One lysine on this DUF3617 family protein from Duganella draws a crowd: in the starting complex, it forms salt bridges with binder aspartates, donates a hydrogen bond to the binder's backbone and leans against an isoleucine. The binder is an antibody Fv, with its heavy chain (HC) and light chain (LC) each numbered sequentially. Residues without a chain label belong to the target. Every structure and binding outcome here is computed, and none has been measured.

Target: MFIKRLMFASLIVSPMLVSAATVQCPAFIPASAIQLSDTQAGWVPYVASPLYLHAAAPMSGPPEMKGDLADFKESRSKKEWSYTYALEGTFPQGKWLQCTYGERNQVTLSRRLPDDTQECKFTYRKGAKAGQHDITTLCR

Starting design and initial running best: VH: EVTLKESGPALVKPTQTLTLTCTFSGFPLIYFFVGVGWIRQPPGKALEWLANIYGSGSKHYNPSLKNRLTISKDTSKNQVVLTMTNMDPVDTATYYCARVVFFFFTVWGQGTMVTVSS VL: DIQMTQSPSSLSASVGDRVTITCLASEDVLIYLAWYQQKPGKAPKLLIYALDDLQSGVPSRFSGSGSGTDYTLTISSLQPEDFATYYCQQAHDPPWTFGGGTKVEIK

Predicted structure:
């Protein structure tokens, strides 16, 4: 307990000043950005609502590779919970951030992370909508 | 539509090992935040959480039962298996499997009654 | 272990009544709280998760709230299908624990 308190005080000063550079998942996908292609003739598509951010995790490779990472550490505090992933070494298809949207995980957005990324921490808080999460990503 | 169904023996003798299989459909078990959990309910009593396994392979066990429980998944068969060793009559209960999203059990199976007696 | 104490253990109510069920946690469980409904011989059904989020397909007459260690499920206008046993569940710290239940009976 005391060791974590001392480490926390040191880390708080350092990350708070520079963490804004870390790539973040968009908070939502607006309805206007969702386009249904190849709709059958005579049918008019309409997207009624946005998709809100539900989860975030790093991946081994782009989304079609389905490179889920099993090793992470969980932590829970008052209004937050977090997942910390160790990402040392080389990932042959790259290290990627995957953002998952909708209560049924209907859509993901993915983006490549720097190849020298060593660790990512994802901190969750409840968002304004049911199933929506505000997620702060800190990668080093 | 999300469904889960429990299967396994209805009667087990004391000291034997219980093996229960949860067969699920309507959702993929691939995300780190989506899993299958096991919960039991002795007749007329409250629910007791046993274990979770997530799409990532992450596992969580009730600490009071950790030395008796093993949870595993076979994603190709859409199955999750719970093994509980050294059964005792106090373990008599209805055993449920349920889909878990983060920490909450969103859809439950119908349950299977397991009786432990000589 | 975090203990969840439900009150009352049972209550009688009429259709149309406002019903309030309380769950007292042995320590603050914040948003890591859910409510389930269970009818005799049936599996539990999720009603409320993350303190006050309504599960898809659950009628809006159900609502959850909490302050400190006190957590409340409210049914604003009781319907015939709402006669059941209700359980709270905390997911703040393992083991995840359930309350003892509150049986809502027809008066």
């Amino acid at each position: 307990m005391f060791i974590k308190r001392l480490m926390f005080a040191s880390l708080i000063v350092s990350p708070m000043l520079v963490s804004a550079a870390t790539v973040q998942c968009p908070a939502f996908i607006p309805a206007s950005a969702i386009q249904l292609s190849d709709t059958q003739a005579g049918w008019v598509p309409y997207v009624a609502s946005p998709l809100y951010l539900h989860a975030a995790a790093p991946m081994s490779g782009p989304p079609e590779m389905k490179g889920d990472l099993a090793d992470f550490k969980e932590s829970r505090s008052k209004k937050e919970w977090s997942y910390t992933y160790a990402l040392e070494g080389t990932f042959p298809q790259g290290k990627w951030l995957q953002c998952t949207y909708g209560e049924r995980n209907q859509v993901t957005l993915s983006r490549r992370l720097p190849d020298d990324t060593q660790e990512c921490k994802f901190t969750y808080r409840k968002g304004a909508k049911a199933g929506q999460h505000d997620i702060t990503t800190l990668c080093r | 539509e999300v469904t889960l169904k429990e299967s396994g023996p209805a009667l087990v003798k004391p000291t034997q090992t219980l093996t229960l299989t949860c067969t699920f459909s309507g959702f993929p078990l691939i995300y780190f935040f989506v899993g299958v959990g096991w919960i039991r309910q002795p007749p007329g009593k409250a629910l007791e959480w046993l274990a979770n396994i997530y799409g990532s392979g992450s596992k969580h066990y009730n600490p009071s039962l950790k030395n008796r429980l093993t949870i595993s998944k076979d994603t190709s068969k859409n199955q999750v298996v719970l093994t509980m060793t050294n059964m005792d009559p106090v373990d008599t209960a209805t055993y449920y499997c349920a889909r878990v999203v983060f920490f909450f059990f969103t859809v439950w199976g119908q349950g299977t009654m397991v009786t432990v007696s000589s | 272990d975090i203990q969840m104490t439900q009150s009352p253990s049972s209550l009688s109510a009429s259709v149309g009544d406002r019903v309030t069920i309380t769950c007292l946690a042995s320590e603050d469980v914040l948003i890591y709280l859910a409510w389930y409904q269970q009818k005799p011989g049936k599996a539990p059904k999720l009603l409320i998760y993350a303190l006050d989020d309504l599960q898809s397909g659950v009628p809006s007459r159900f609502s959850g709230s909490g302050s400190g260690t006190d957590y409340t499920l409210t049914i604003s206008s009781l319907q015939p299908e709402d006669f059941a046993t209700y359980y709270c569940q905390q997911a703040h710290d393992p083991p995840w624990t359930f309350g003892g239940g509150t049986k809502v009976e027809i008066k």

## Variant 1: LC Tyr32Phe

LC Tyr32, in CDR-L1, rests against Trp81 and hydrogen-bonds to the Glu80 backbone. How does Tyr32Phe affect recognition of the target?

Result: Predicted recognition improves, and this becomes the running best. Phenylalanine gives up the hydrogen bond but lies against both Arg76 and Trp81, suggesting that ring packing matters more here than the hydroxyl.

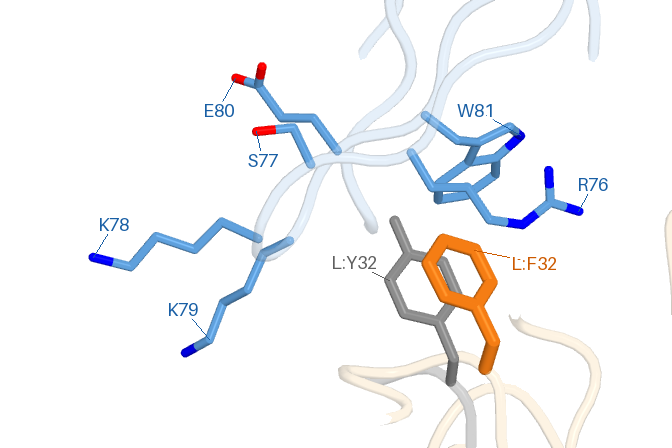
LC Tyr32Phe near Arg76, Glu80 and Trp81, with the old side chain gray, the new one orange and target residues blue. In every panel, a dashed line is a polar contact in that particular model; the description keeps to bonds found in a majority of the models.

## Variant 2: HC Phe32Tyr

In CDR-H1, HC Phe32 nestles among Ala57, Phe72 and Tyr83, while its backbone hydrogen-bonds to Asp68. Would Phe32Tyr bind any differently from the running best?

Result: Yes, far more weakly, by prediction, and the change is dropped. The binder can no longer be placed with confidence. This largely nonpolar patch may lack room or a partner for the added hydroxyl.

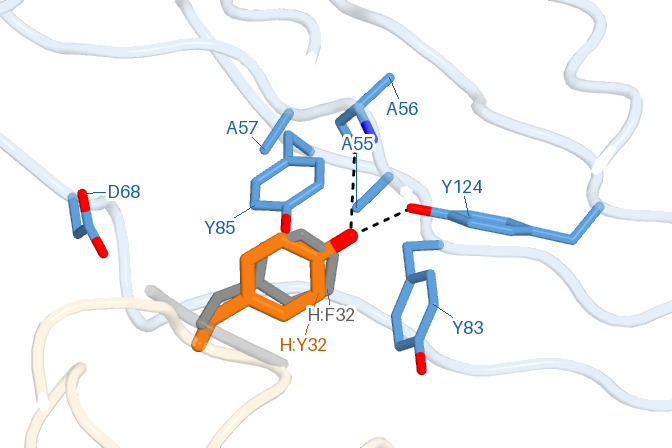
HC Phe32Tyr beside Ala57, Asp68 and Tyr83.

## Variant 3: LC Leu30Glu and Phe32Tyr

In CDR-L1, LC Leu30 touches Lys78, and LC Phe32 meets Arg76 and Trp81. In what direction, if any, would Leu30Glu and Phe32Tyr together move binding?

Result: Predicted binding falls sharply, with no reliable model of the complex, so neither change stays. Restoring tyrosine undoes the earlier gain, and glutamate may add a cost of its own despite the nearby lysine.

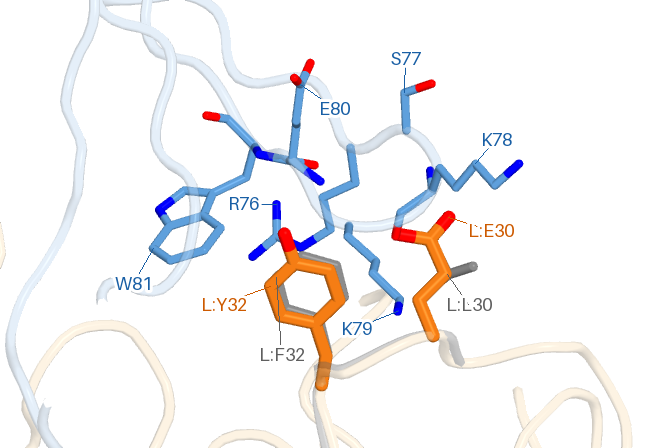
LC Leu30Glu and Phe32Tyr laid onto the earlier design's pose, near Arg76, Lys78 and Trp81.

## Variant 4: LC Tyr49Trp

LC Tyr49, a framework residue, hydrogen-bonds to the Gly131 backbone. Is it true that Tyr49Trp binds more poorly than the running best?

Result: Yes, modelled binding is much poorer, and tyrosine stays. Tryptophan touches Gly131 without making the hydrogen bond, probably because its bulkier ring cannot put a donor where the hydroxyl sits.

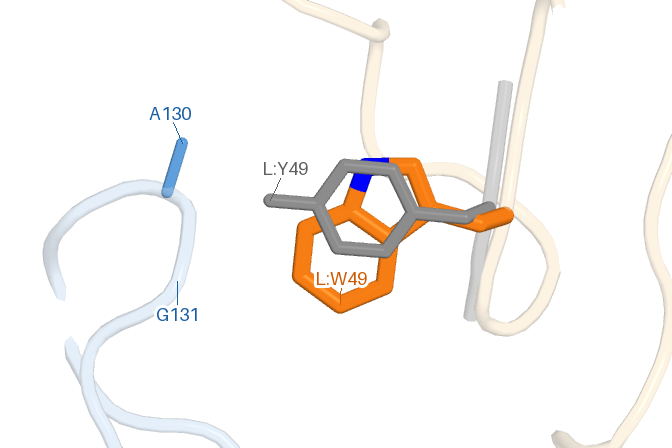
LC Tyr49Trp next to Ala130 and Gly131.

## Variant 5: LC Tyr49Asn

Tyr49Asn replaces the same LC partner of Gly131 with a small polar residue. What does that do to recognition?

Result: Predicted recognition suffers badly, and the change is discarded. Asparagine makes no consistent contact with the target. It can donate hydrogen bonds but is probably too short, so this position seems to need tyrosine's reach as well as its geometry.

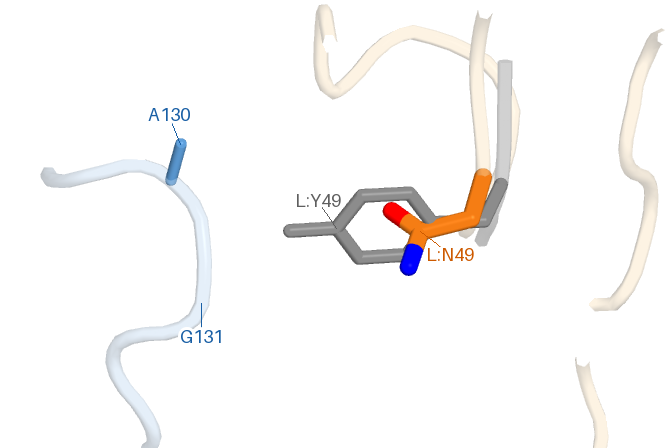
LC Tyr49Asn with Ala130 and Gly131.

## Variant 6: HC Tyr31Arg

HC Tyr31, in CDR-H1, lies across Thr100, Asn105 and Thr108 and hydrogen-bonds to the Asn105 backbone. Would Tyr31Arg make any difference to binding?

Result: Essentially none is predicted, so the running best stands. Arginine forms a salt bridge with Asp68 and hydrogen bonds with Gln98 and Thr100. Elsewhere, HC Ile30 gains contact with Lys66, while LC Ala91 loses its backbone hydrogen bond to Arg76. The gains and losses appear to cancel.

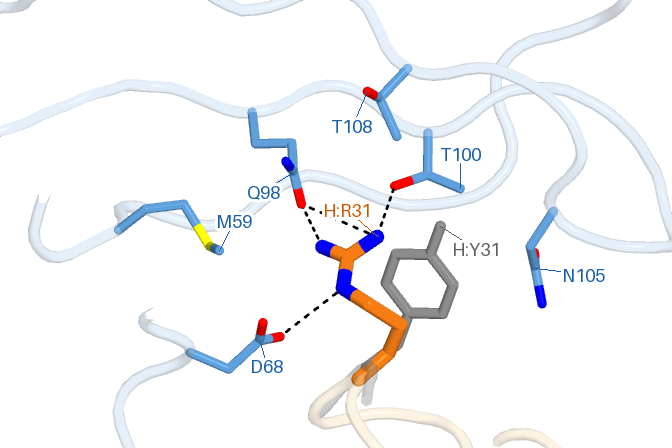
HC Tyr31Arg among Asp68, Gln98, Thr100 and Asn105.

## Variant 7: HC Phe102Arg and LC Asp52Leu

HC Phe102, in CDR-H3, sits among His54, Tyr83, Tyr124 and His133, while LC Asp52, in CDR-L2, forms a salt bridge with Lys126. Which way, if at all, would Phe102Arg plus Asp52Leu move binding?

Result: Steeply downward in the prediction, leaving the binding arrangement uncertain, and both are dropped. One change puts a charge in an aromatic pocket, and the other removes a partner for Lys126. Either or both could be responsible.

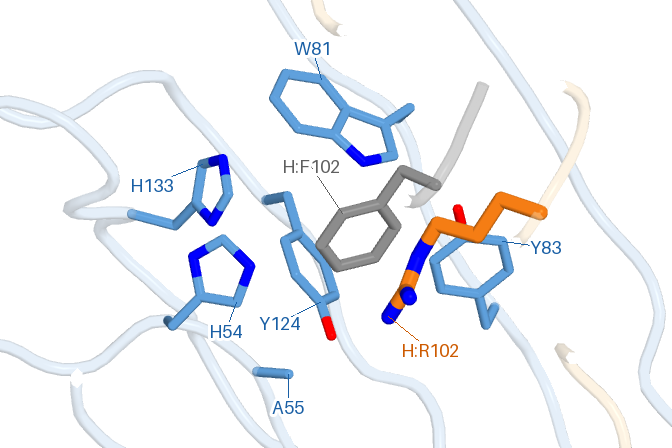
HC Phe102Arg amid His54, Tyr83, Tyr124 and His133.

## Variant 8: HC Ser58Arg and His60Tyr

In CDR-H2, HC Ser58 hydrogen-bonds to the Ala70 backbone, while HC His60 has no lasting target contact. Is it true that combining Ser58Arg and His60Tyr weakens binding?

Result: No, predicted binding is far stronger, and both join the running best. Arginine lies along Ala70 and Phe72, hydrogen-bonds to both backbones and forms a salt bridge with Glu74. Tyrosine also touches Glu74 and hydrogen-bonds to it. Engaging that glutamate plausibly explains the gain, though the credit belongs to the pair. Farther away, HC Ile30 meets Lys66, LC Asp53 hydrogen-bonds to the Gly131 backbone, and HC Phe103 loses contact with Trp81.

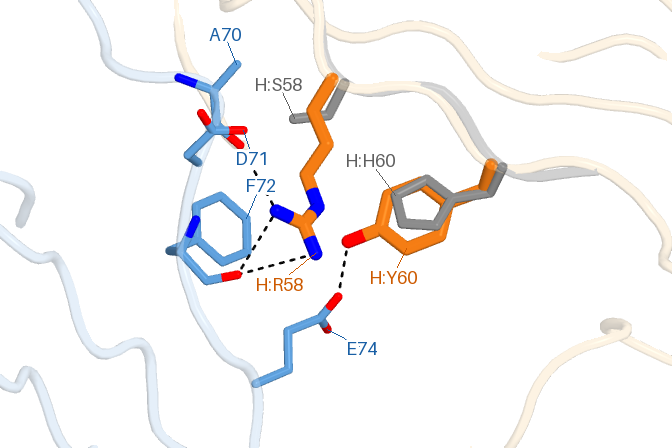
HC Ser58Arg and His60Tyr alongside Ala70, Phe72 and Glu74.

## Variant 9: HC Phe33Tyr

HC Phe33, in CDR-H1, contacts His54, Ala55, Thr100 and Asn105. What effect does Phe33Tyr have on recognition?

Result: Computed recognition suffers, so phenylalanine stays. Tyrosine keeps those contacts and adds a hydrogen bond to Asn105, and HC Phe103 regains Trp81. However, HC Tyr31 loses its own Asn105 hydrogen bond and its Thr108 contact, and LC Tyr49 loses packing against Gly131. The new bond may come at its neighbours' expense.

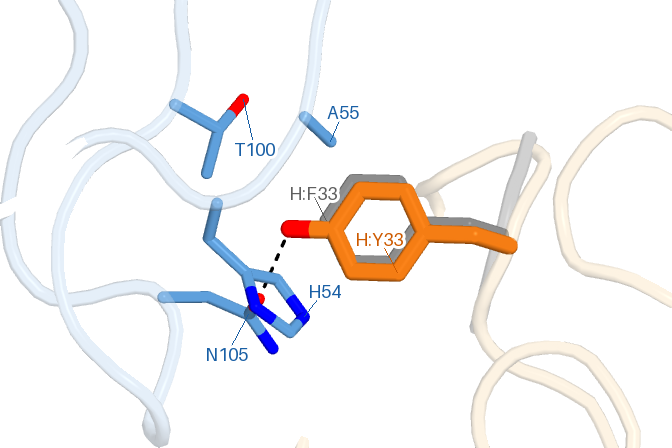
HC Phe33Tyr with His54, Ala55, Thr100 and Asn105.

## Variant 10: LC Leu54Asp

LC Leu54, in CDR-L2, only grazes Ala130. Would Leu54Asp bind any differently?

Result: Yes, it is expected to bind much more weakly and is set aside. No dependable pose emerges, and leucine's slight contact does not explain the loss. Perhaps it supports the shape of its own loop.

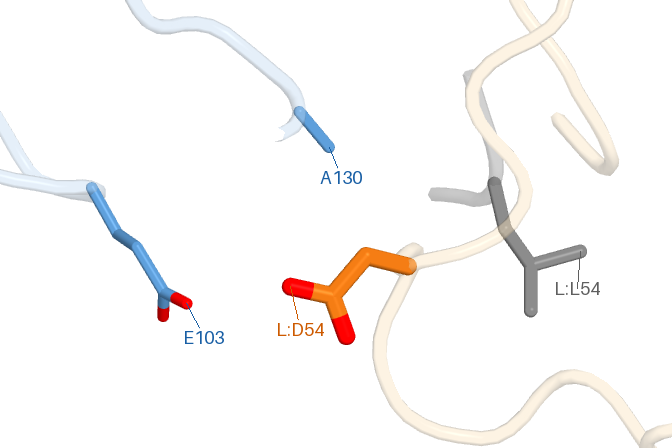
LC Leu54Asp overlaid on the earlier design's pose, with Glu103 and Ala130.

## Variant 11: LC Leu30Asp

LC Leu30 now rests against Ser77 and Lys78. In what direction, if any, would Leu30Asp move binding?

Result: Upward, by prediction, making this the running best. Aspartate touches Lys78 and Lys79, forming a salt bridge with the first and a hydrogen bond to the backbone of the second. LC Ile31 gains Lys79 and HC Phe103 regains Trp81, although Gly131 loses its packing with LC Tyr49 and its hydrogen bond with LC Asp53.

A short acidic side chain seems to suit this positive loop. The longer glutamate in variant 3 comes with another change and a different background, so the two acids cannot be compared cleanly.

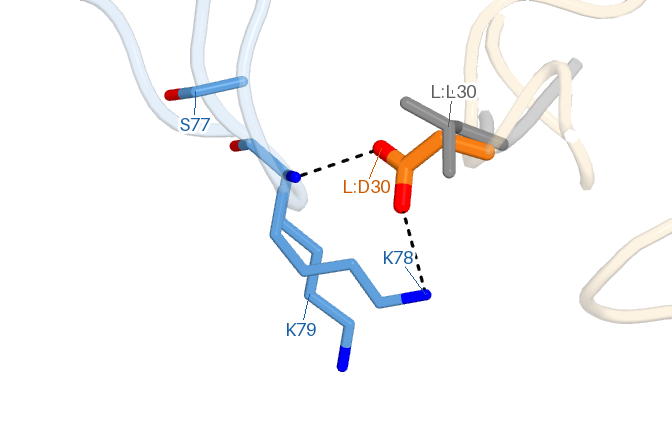
LC Leu30Asp beside Ser77, Lys78 and Lys79.

## Variant 12: HC Ser56Val

HC Ser56, in CDR-H2, touches Asp68 and Ala70. Is it true that Ser56Val makes a poorer binder?

Result: No, predicted binding is comparable, and serine stays. Valine adds Leu69 to those contacts and LC Tyr49 settles against Gly131 again, but HC Phe32 loses its backbone hydrogen bond to Asp68. It looks like an even trade.

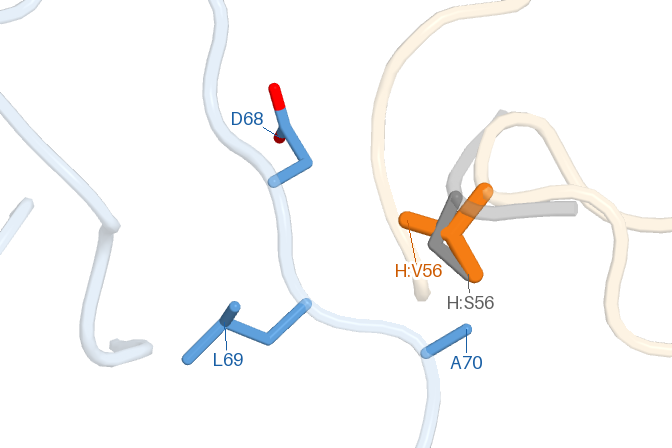
HC Ser56Val near Asp68, Leu69 and Ala70.

## Variant 13: HC Phe102Tyr

HC Phe102 occupies the pocket of His54, Tyr83, Tyr124 and His133. How does Phe102Tyr affect recognition?

Result: Modelled recognition suffers, and the change is not kept. Tyrosine retains those neighbours and hydrogen-bonds to the His54 backbone. Yet Asp68 loses its hydrogen bond with HC Phe32 and its contact with HC Ser56, and HC Arg58 loses packing against Ala70. Accommodating the hydroxyl may shift the other HC loops.

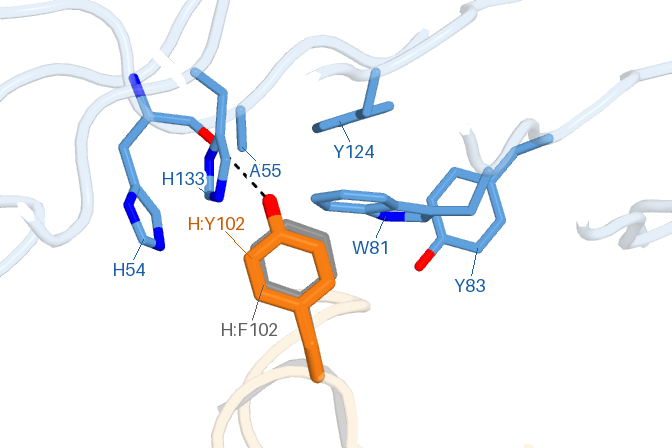
HC Phe102Tyr among His54, Tyr83, Tyr124 and His133.

## Variant 14: LC Asp53Phe

LC Asp53, in CDR-L2, forms a salt bridge with Lys126 and touches Ala130. Would Asp53Phe alter binding?

Result: Yes, predicted binding is far weaker, with no trustworthy placement of the binder, so aspartate stays. Replacing the lysine's charged partner with a bulky nonpolar ring is the likely cause.

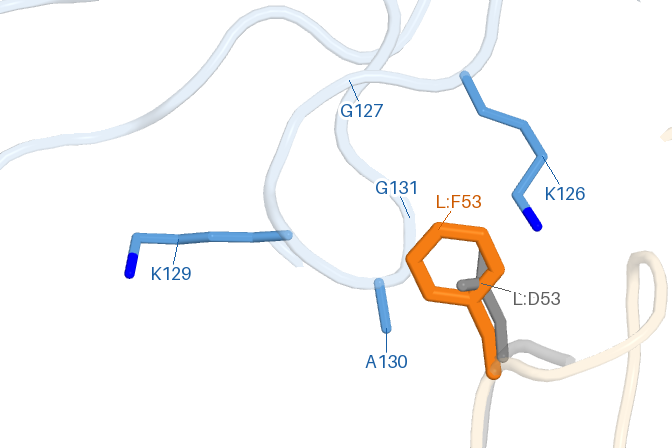
LC Asp53Phe laid onto the earlier design's pose, near Lys126, Ala130 and Gly131.

## The overall best

Variant 11 is the overall best, carrying HC Ser58Arg and His60Tyr with LC Leu30Asp and Tyr32Phe. It is predicted to bind far better than the start, and its interface is modelled with confidence.

Final design: VH: EVTLKESGPALVKPTQTLTLTCTFSGFPLIYFFVGVGWIRQPPGKALEWLANIYGSGRKYYNPSLKNRLTISKDTSKNQVVLTMTNMDPVDTATYYCARVVFFFFTVWGQGTMVTVSS VL: DIQMTQSPSSLSASVGDRVTITCLASEDVDIFLAWYQQKPGKAPKLLIYALDDLQSGVPSRFSGSGSGTDYTLTISSLQPEDFATYYCQQAHDPPWTFGGGTKVEIK

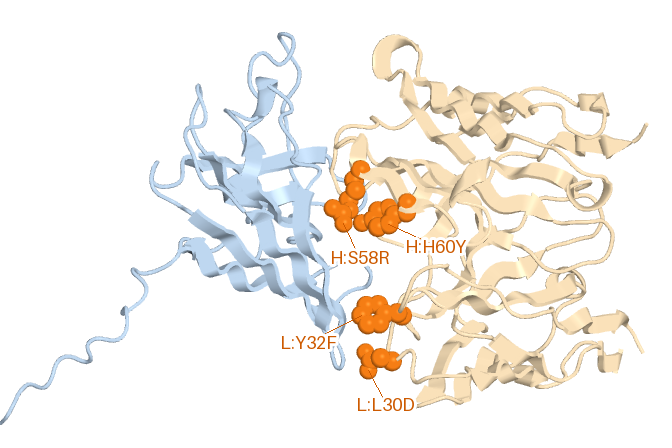
The whole final complex, with the target pale blue, the binder pale orange and side chains that differ from the start as orange spheres.

## What this target wants

The predictions favor plain aromatic rings against the target's strands: phenylalanine at HC 32 by Phe72 and Tyr83, at HC 33 by His54, at HC 102 in the aromatic pocket, and at LC 32 by Arg76 and Trp81. Tyrosine fares worse at each, even where it offers an extra hydrogen bond.

Around that core, they favor complementary charges and well-placed donors. HC Arg58 and Tyr60 together engage Glu74, LC Asp30 meets Lys78, LC Asp52 and Asp53 pair with Lys126, and LC Tyr49 reaches the Gly131 backbone. There is some freedom at HC 31 and HC 56, which tolerate arginine and valine respectively.

The predictions argue against adding hydroxyls to those core rings, swapping LC Tyr49 for a bulkier or shorter residue, trading LC Asp53 for a nonpolar ring, or putting an acid in place of LC Leu54, however little of the target that leucine touches.